The binder covers a patch of the Bacillaceae copper chaperone CopZ in which a cysteine-bearing loop and an exposed phenylalanine lie beside a proline-containing turn flanked by lysines. All structures and binding outcomes described here come from computation, and none is an experimental measurement.

Target sequence: MNHVTLYVLGISCFKCVTKIEKEVEALCGIFSFKGKLPKGKITIEFNPSLVSTNKIIEKIEKQGFSVAKIIQKEERIVMFD

Starting minibinder, 74 residues: SSPEEDAIYLRKFLMHASKLMSKKAFKEALKVKDKAKGKGLDDEDITNEAYKFIYENYPKIAGKLYPAMMADSQ

The predicted pose of the binder on its target:
């Protein structure tokens, strides 16, 4: 399981967060989505075998938002259990 | 972001809100912040809850507060 944190510009409204969440969660392999405003911090847990970070970013940018910063963190050592 | 960075961000958020809101409206926002803190939410979640309150109840203020926060976040 991988985690990505995205800092997304232009998300000033909670309806926009919900719309982004629906589009991202329509992708196969998404386990969780959390968005925090006004910062525009979006944190996503996903299965990297089913979906890529680039695909997630593509979905967000198609909604008209700009991803300003990407922080990726792979599942730690325990994930092979 | 670190817990220290999140605390600084919340402080900046409250500073801008206090300049944009009446004393009465800002006290309402502070009650939301204090309630969120009492539930054990972290500073990022507290900020999110306070912004949600302002967005829902004071939309013109939220419209000024958002760009103020973006300018500070460079």
């Amino acid at each position: 399981m991988n985690h990505v944190t995205l800092y997304v510009l232009g998300i000033s409204c909670f309806k926009c967060v919900t719309k982004i969440e629906k589009e991202v969660e329509a992708l196969c392999g998404i386990f969780s989505f959390k968005g925090k405003l006004p910062k525009g911090k979006i944190t996503i847990e996903f299965n990297p075998s089913l979906v890529s970070t680039n695909k997630i970013i593509e979905k967000i940018e198609k909604q008209g938002f700009s991803v300003a910063k990407i922080i990726q963190k792979e599942e730690r050592i325990v994930m092979f259990d | 972001s670190s817990p220290e960075e999140d605390a600084i961000y919340l402080r900046k958020f409250l500073m801008h809100a206090s300049k944009l809101m009446s004393k009465k409206a800002f006290k309402e926002a502070l009650k939301v912040k204090d309630k969120a803190k009492g539930k054990g939410l972290d500073d990022e979640d507290i900020t999110n809850e306070a912004y949600k309150f302002i967005y829902e109840n004071y939309p013109k203020i939220a419209g000024k507060l958002y760009p103020a926060m973006m300018a500070d976040s460079q």

On the binder's helix 1, D6 forms a salt bridge with target K39, Y9 lies against P38 and K39, and F13 meets P38. On helix 3, E44 and D45 pair with target lysines, while N48, Y51, K52 and Y55 surround target F14. On helix 4, Y66 hydrogen-bonds to the backbone of target G10 and I11, and M69 rests against P38. This design is the first incumbent, the running best from which each candidate is made and against which it is judged.

Candidate 1 substitutes E to L at position 44 and Y to M at position 51, and predicted binding is far weaker. In the incumbent, E44 forms salt bridges with target K36, K39 and K41, while Y51 hydrogen-bonds to the S12 backbone and contacts F14, L37 and P38. The candidate cannot be placed reliably, plausibly because it lacks both the carboxylate and the phenol ring.

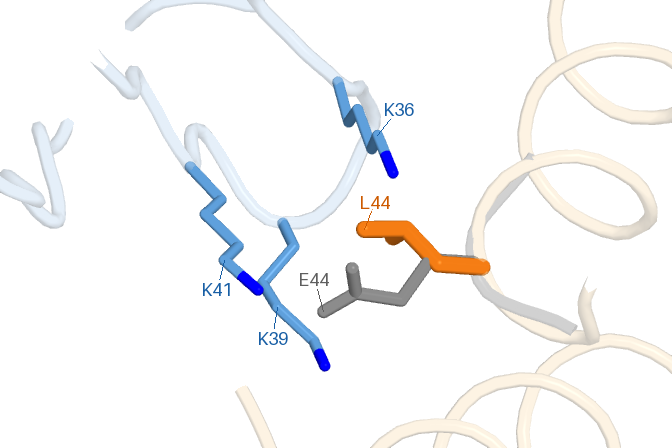
E to L at position 44 is overlaid on the incumbent's pose, with the old side chain gray, the new one orange, and target K36, K39 and K41 blue. These views use one predicted model apiece and draw its polar contacts as dashes; a bond that most other predictions lack is treated as absent in the text.

Candidate 2, with H to N at position 16 and A to L at position 29, is predicted to boost binding. These positions, on helices 1 and 2, make no persistent target contact before or after, so direct contacts do not explain the gain. An effect on the binder's own fold is possible. Both substitutions are carried forward in the new incumbent.

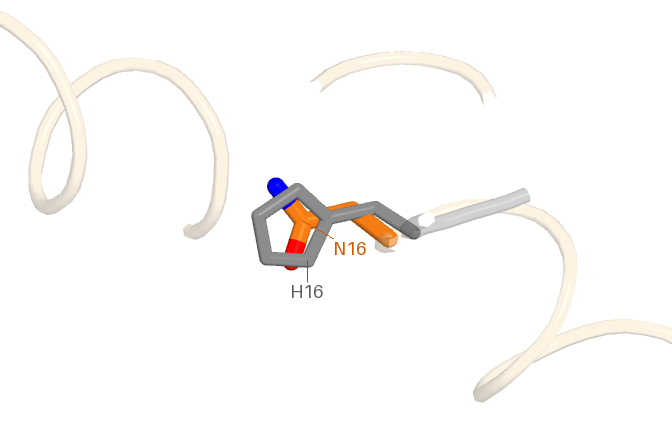
H to N at position 16 is shown, with no target residue near enough to draw.

Candidate 3 makes D to Q at position 6 and F to M at position 13, which is predicted to diminish binding sharply. Neutral glutamine cannot reproduce the salt bridge from D6 to target K39, and flexible methionine may cover target P38 less well than an aromatic ring. No dependable pose emerges, and either helix 1 change could be responsible.

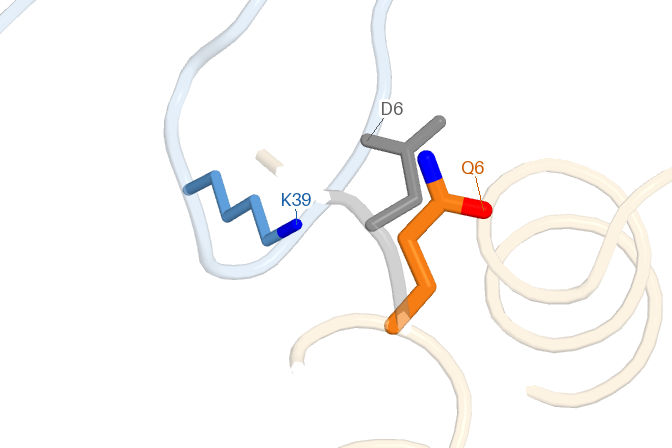
D to Q at position 6 appears beside target K39.

Candidate 4 combines Y to M at position 9, N to S at position 48 and Y to K at position 55. Predicted binding is much weaker. The incumbent's Y9 and N48 hydrogen-bond to the backbone of target K39 and L37 respectively, and Y55 lies against C13 and F14. Serine may be too short to reach L37, but the candidate's placement is uncertain and the lost rings could matter as much.

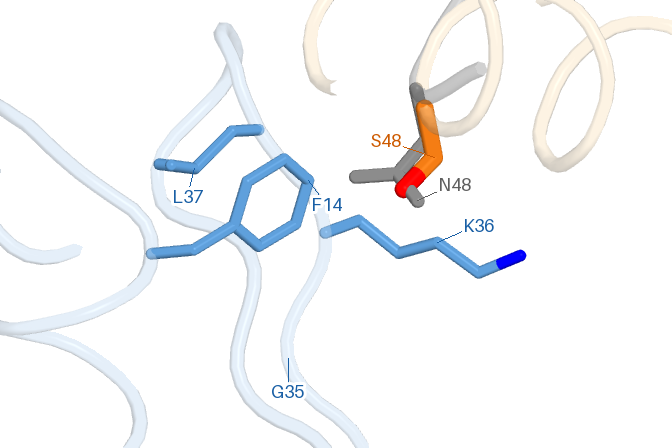
N to S at position 48 is drawn with target F14, G35, K36 and L37.

In candidate 5, D to W at position 45, T to V at position 47 and K to V at position 52 leave predicted binding far weaker. Beforehand, D45 pairs with target K36, T47 grazes L37 and P38, and K52 leans on F14. The new contacts cannot be assigned, but a more hydrophobic helix 3 with one acid fewer probably suits the target's lysines poorly.

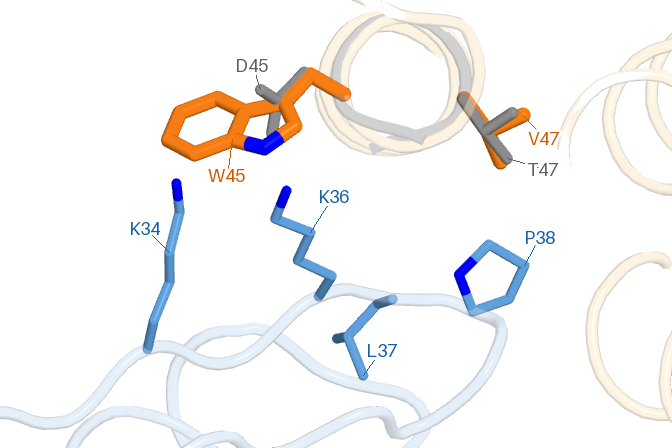
D to W at position 45 and T to V at position 47 are overlaid on the incumbent's pose near target K34, K36, L37 and P38.

Candidate 6 carries N to R at position 48, K to N at position 52 and M to A at position 70, a set predicted to diminish binding greatly. N48 had bonded to the target's L37 backbone beside K36, where arginine could bring crowding and charge repulsion. The other substitutions shorten side chains that met target F14 and, marginally, P38. Without a reliable pose, these explanations remain tentative.

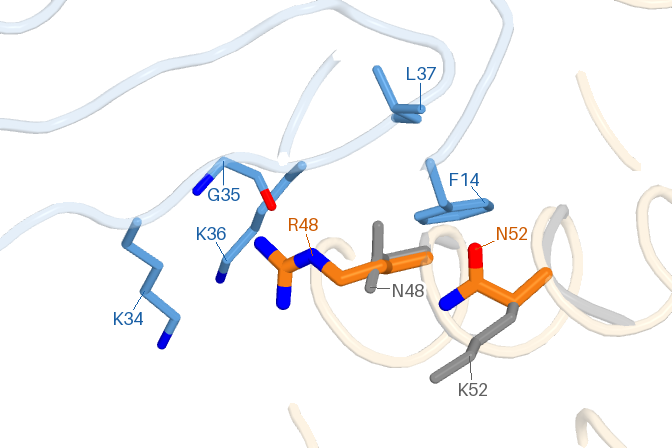
N to R at position 48 and K to N at position 52 are superimposed on the incumbent's pose with target F14, K36 and L37.

With D to N at position 6 and E to G at position 44, candidate 7 has much weaker predicted binding. It removes the acids that pair with target K39 (from D6) and with K36 and K41 (from E44), and it finds no well-defined position on the target. Lost charge complementarity is a likely cause, although glycine may also loosen helix 3.

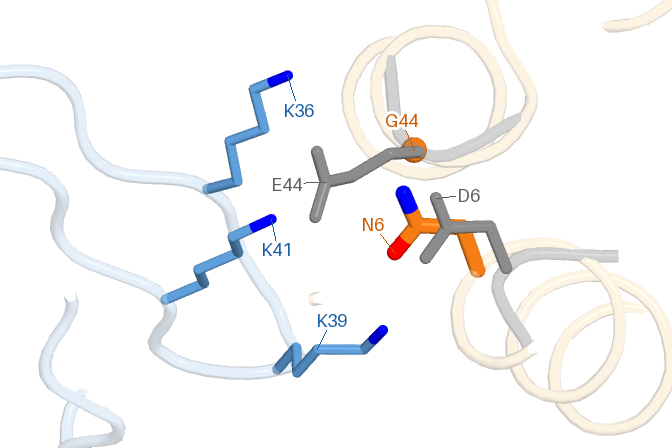
E to G at position 44 and D to N at position 6 are set on the incumbent's pose beside target K36, K39 and K41.

Candidate 8 introduces Y to Q at position 9, E to K at position 44 and Y to E at position 55. Its predicted binding is far weaker. The rings that covered target P38, K39, C13 and F14 are gone, and a positive charge replaces the acid between target K36 and K41. Repulsion there is a reasonable inference, though the bound arrangement is unresolved.

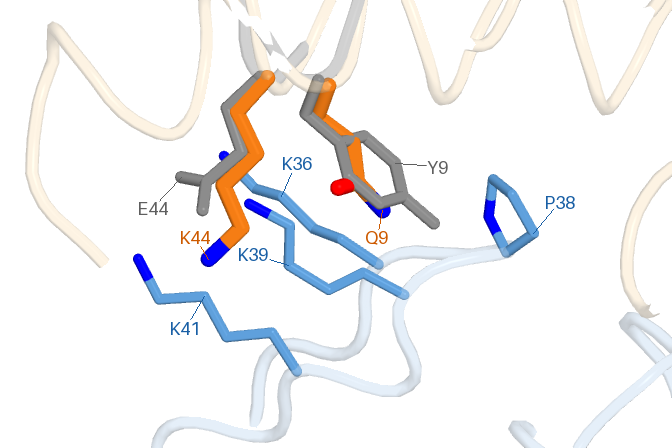
E to K at position 44 and Y to Q at position 9 are overlaid on the incumbent's pose with target K36, P38, K39 and K41.

Candidate 9 substitutes Y to H at position 9, E to S at position 44 and T to V at position 47, and is predicted to diminish binding severely. Serine cannot replace the salt bridges to target K36 and K41, and histidine offers P38 and K39 a smaller ring. Valine alters a position with only glancing contact. No trustworthy pose is available to show which loss matters most.

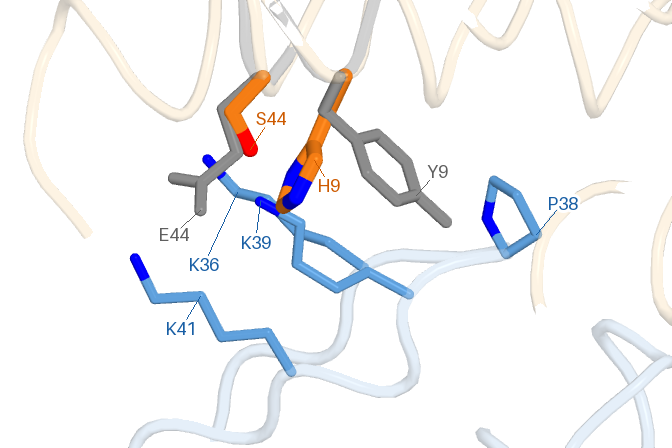
E to S at position 44 and Y to H at position 9 are placed on the incumbent's pose near target K36, P38, K39 and K41.

For candidate 10, E to D at position 44 and T to D at position 47 make predicted binding much weaker. The shorter D44 forms salt bridges with target K39 and K41 instead of K36 and K41, while binder D42 picks up K36. D47 still only skims target L37 and P38, and binder M69 loses its contact with P38. Negative charge alone therefore seems insufficient: the reach of glutamate may matter, or a carboxylate may be costly beside nonpolar residues.

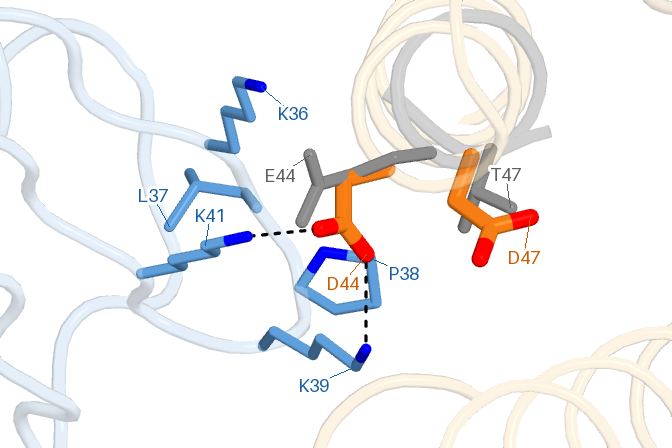
E to D at position 44 and T to D at position 47 are shown with target K36, L37, P38, K39 and K41.

Candidate 11 makes N to H at position 48 and M to L at position 69, leaving predicted binding essentially unchanged. H48 keeps the hydrogen bond to the target's L37 backbone and the contact with K36, and also reaches F14. L69 meets target P38 as methionine did. Elsewhere, binder Y9 loses its hydrogen bond to K39 and E44 its salt bridge to K36, perhaps offsetting any benefit. Neither substitution is kept.

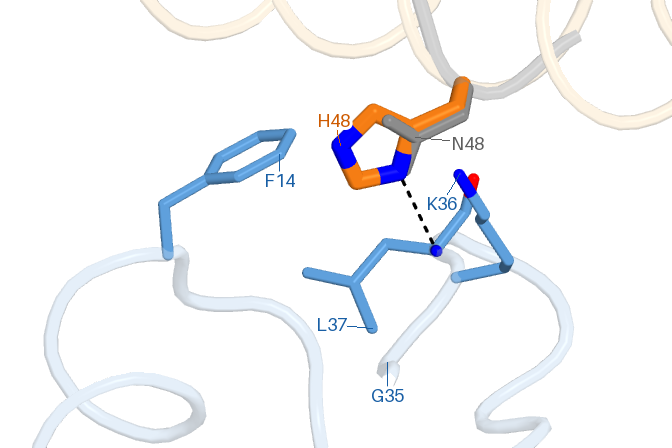
N to H at position 48 appears among target F14, G35, K36 and L37.

Candidate 12 brings together Y to W at position 9, D to V at position 45 and T to W at position 47. Predicted binding is far weaker. Valine removes a salt bridge to target K36, and the tryptophans add bulk where Y9 and, loosely, T47 met the turn around target P38. Crowding may contribute, although the complex is too uncertain to confirm it.

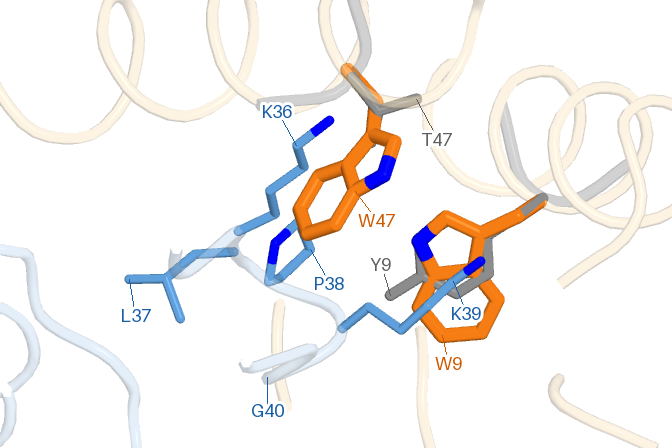
Y to W at position 9 and T to W at position 47 are overlaid on the incumbent's pose along target K36 to G40.

In candidate 13, Y to F at position 9, L to F at position 29 and Y to S at position 55 leave predicted binding about the same. F9 retains contact with target P38 and K39 without the hydrogen bond, suggesting that the ring matters more than the hydroxyl. S55 only brushes target F14, and F29 stays off the interface. Binder S1 gains a backbone hydrogen bond to target Y7, while binder M69 leaves P38. The incumbent stands.

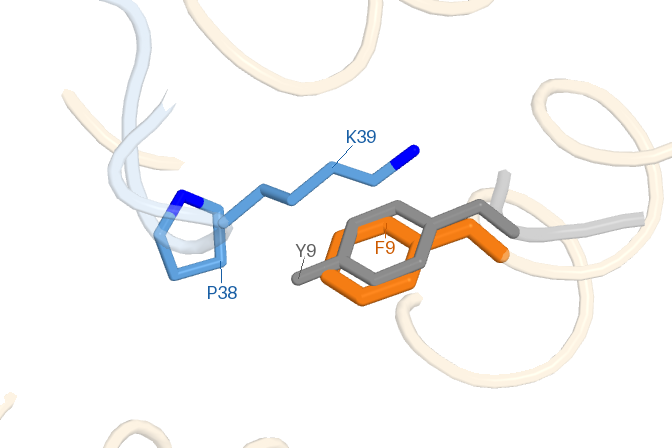
Y to F at position 9 is drawn with target P38 and K39.

Candidate 14, with D to H at position 6, E to L at position 44 and K to R at position 52, is predicted to diminish binding markedly. Arginine preserves the charge of the lysine beside target F14, but the acids serving target K36, K39 and K41 are lost at positions 6 and 44. As in candidate 7, no credible pose results, which is consistent with a need for those salt bridges.

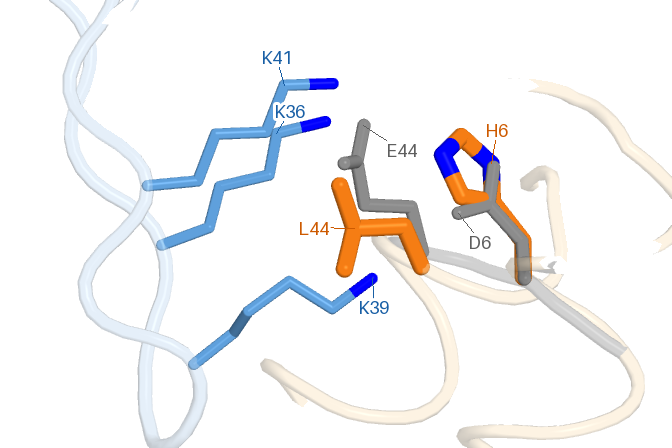
E to L at position 44 and D to H at position 6 are superimposed on the incumbent's pose with target K36, K39 and K41.

Candidate 15 combines K to Y at position 33, Y to D at position 55 and S to N at position 73, and predicted binding is stronger. D55 keeps the tyrosine's contacts with target C13 and F14 and adds a hydrogen bond to the F14 backbone. F14 lies where a loop enters a helix, a setting in which free backbone amides often welcome a carboxylate. This may explain the gain, although Y33 on helix 2 and N73 in the tail could contribute despite making no lasting target contact. All three substitutions pass into the new incumbent.

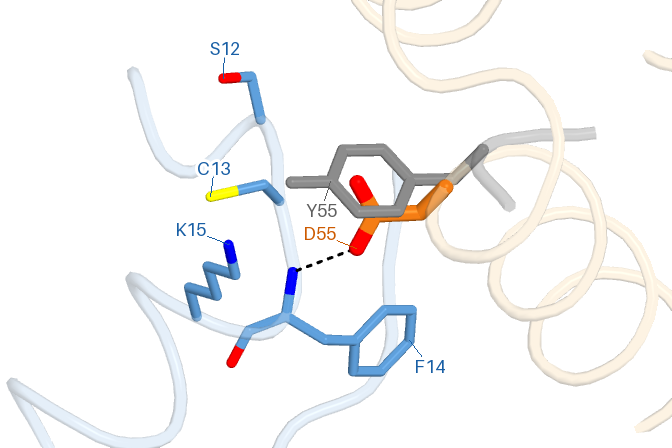
Y to D at position 55 is shown with target S12, C13, F14 and K15.

Candidate 16 carries E to Q at position 44, T to I at position 47 and D to S at position 55. Much weaker predicted binding follows. Glutamine matches glutamate in size but cannot form salt bridges with target K36 and K41, and serine may miss the F14 backbone. Isoleucine also adds bulk near target L37 and P38. The binding geometry is indeterminate, and the three effects cannot be separated.

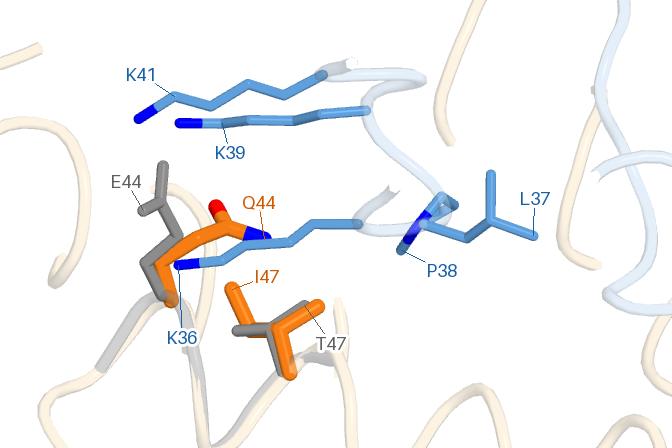
E to Q at position 44 and T to I at position 47 are set on the incumbent's pose near target K36, L37, P38, K39 and K41.

Candidate 17 substitutes D to Y at position 55 and M to F at position 70, which is predicted to diminish binding greatly. Y55 still meets target C13 and F14 but lacks the backbone hydrogen bond. F70 presses against target L9, which methionine only grazed, and binder M69 loses P38. Since earlier incumbents accommodate Y55, disturbance of helix 4 may share responsibility with the lost bond.

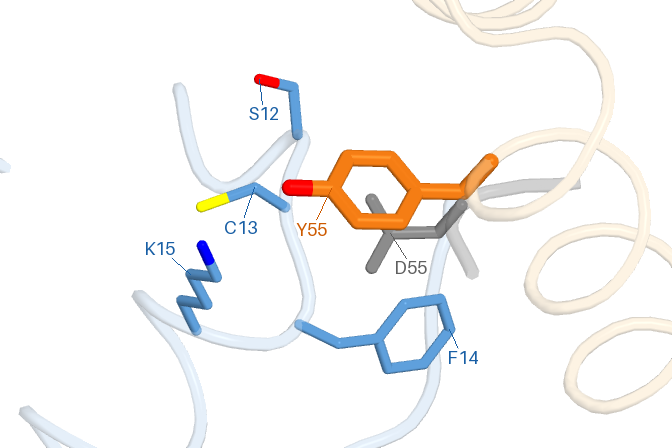
D to Y at position 55 appears beside target S12, C13, F14 and K15.

With Y to M at position 9, D to I at position 45 and Y to W at position 51, candidate 18 shows far weaker predicted binding. It gives up the ring over target P38 and K39 and an acid paired with K36. Tryptophan also lacks the hydroxyl with which Y51 can bond to the target's S12 backbone, and may fit poorly among F14, L37 and P38. Its own contacts cannot be established.

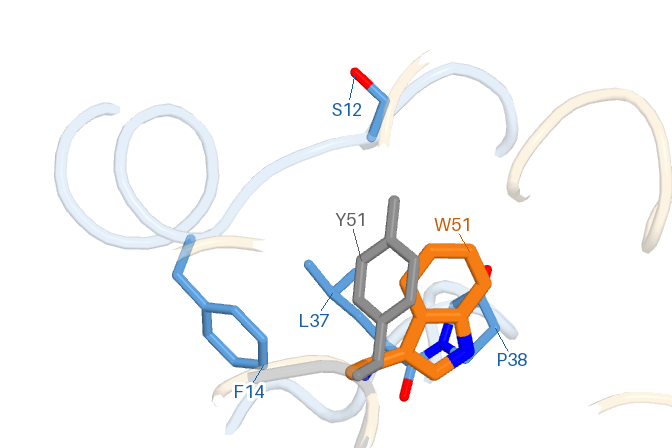
Y to W at position 51 is overlaid on the incumbent's pose with target S12, F14, L37 and P38.

The best design overall is candidate 15, whose predicted binding is far stronger than that of the starting design and whose interface is modelled with confidence. It carries H to N at position 16, A to L at position 29, K to Y at position 33, Y to D at position 55 and S to N at position 73.

Final sequence: SSPEEDAIYLRKFLMNASKLMSKKAFKELLKVYDKAKGKGLDDEDITNEAYKFIDENYPKIAGKLYPAMMADNQ

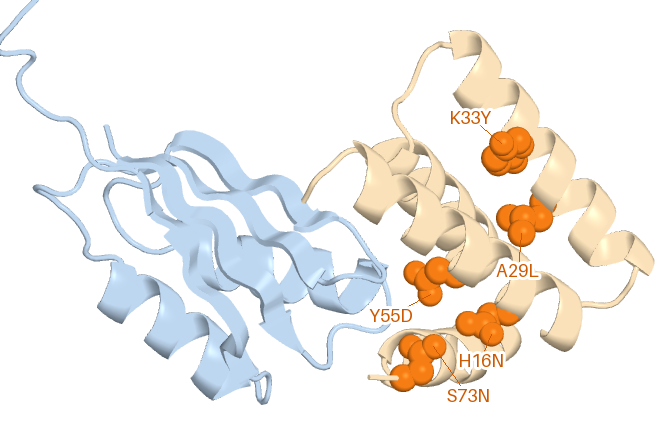
The whole final complex is shown with the target pale blue, the binder pale orange and the side chains that differ from the start as orange spheres.

Against CopZ, the predictions favor acids at binder positions 6, 44 and 45 to meet target K36, K39 and K41. Support is broadest for glutamate at 44, although it is never replaced alone. They also favor aromatic rings at binder positions 9, 13 and 51 around target P38, with a nonpolar neighbor at 69. Hydrogen bonds to the target backbone complete the interface: asparagine or histidine at 48 for L37, tyrosine at 51 for S12, aspartate at 55 for F14, and the unvaried Y66 for G10 and I11. The combinations to avoid, on these predictions, neutralize or reverse the acids, remove the rings around P38, or put charge or bulk at binder position 47.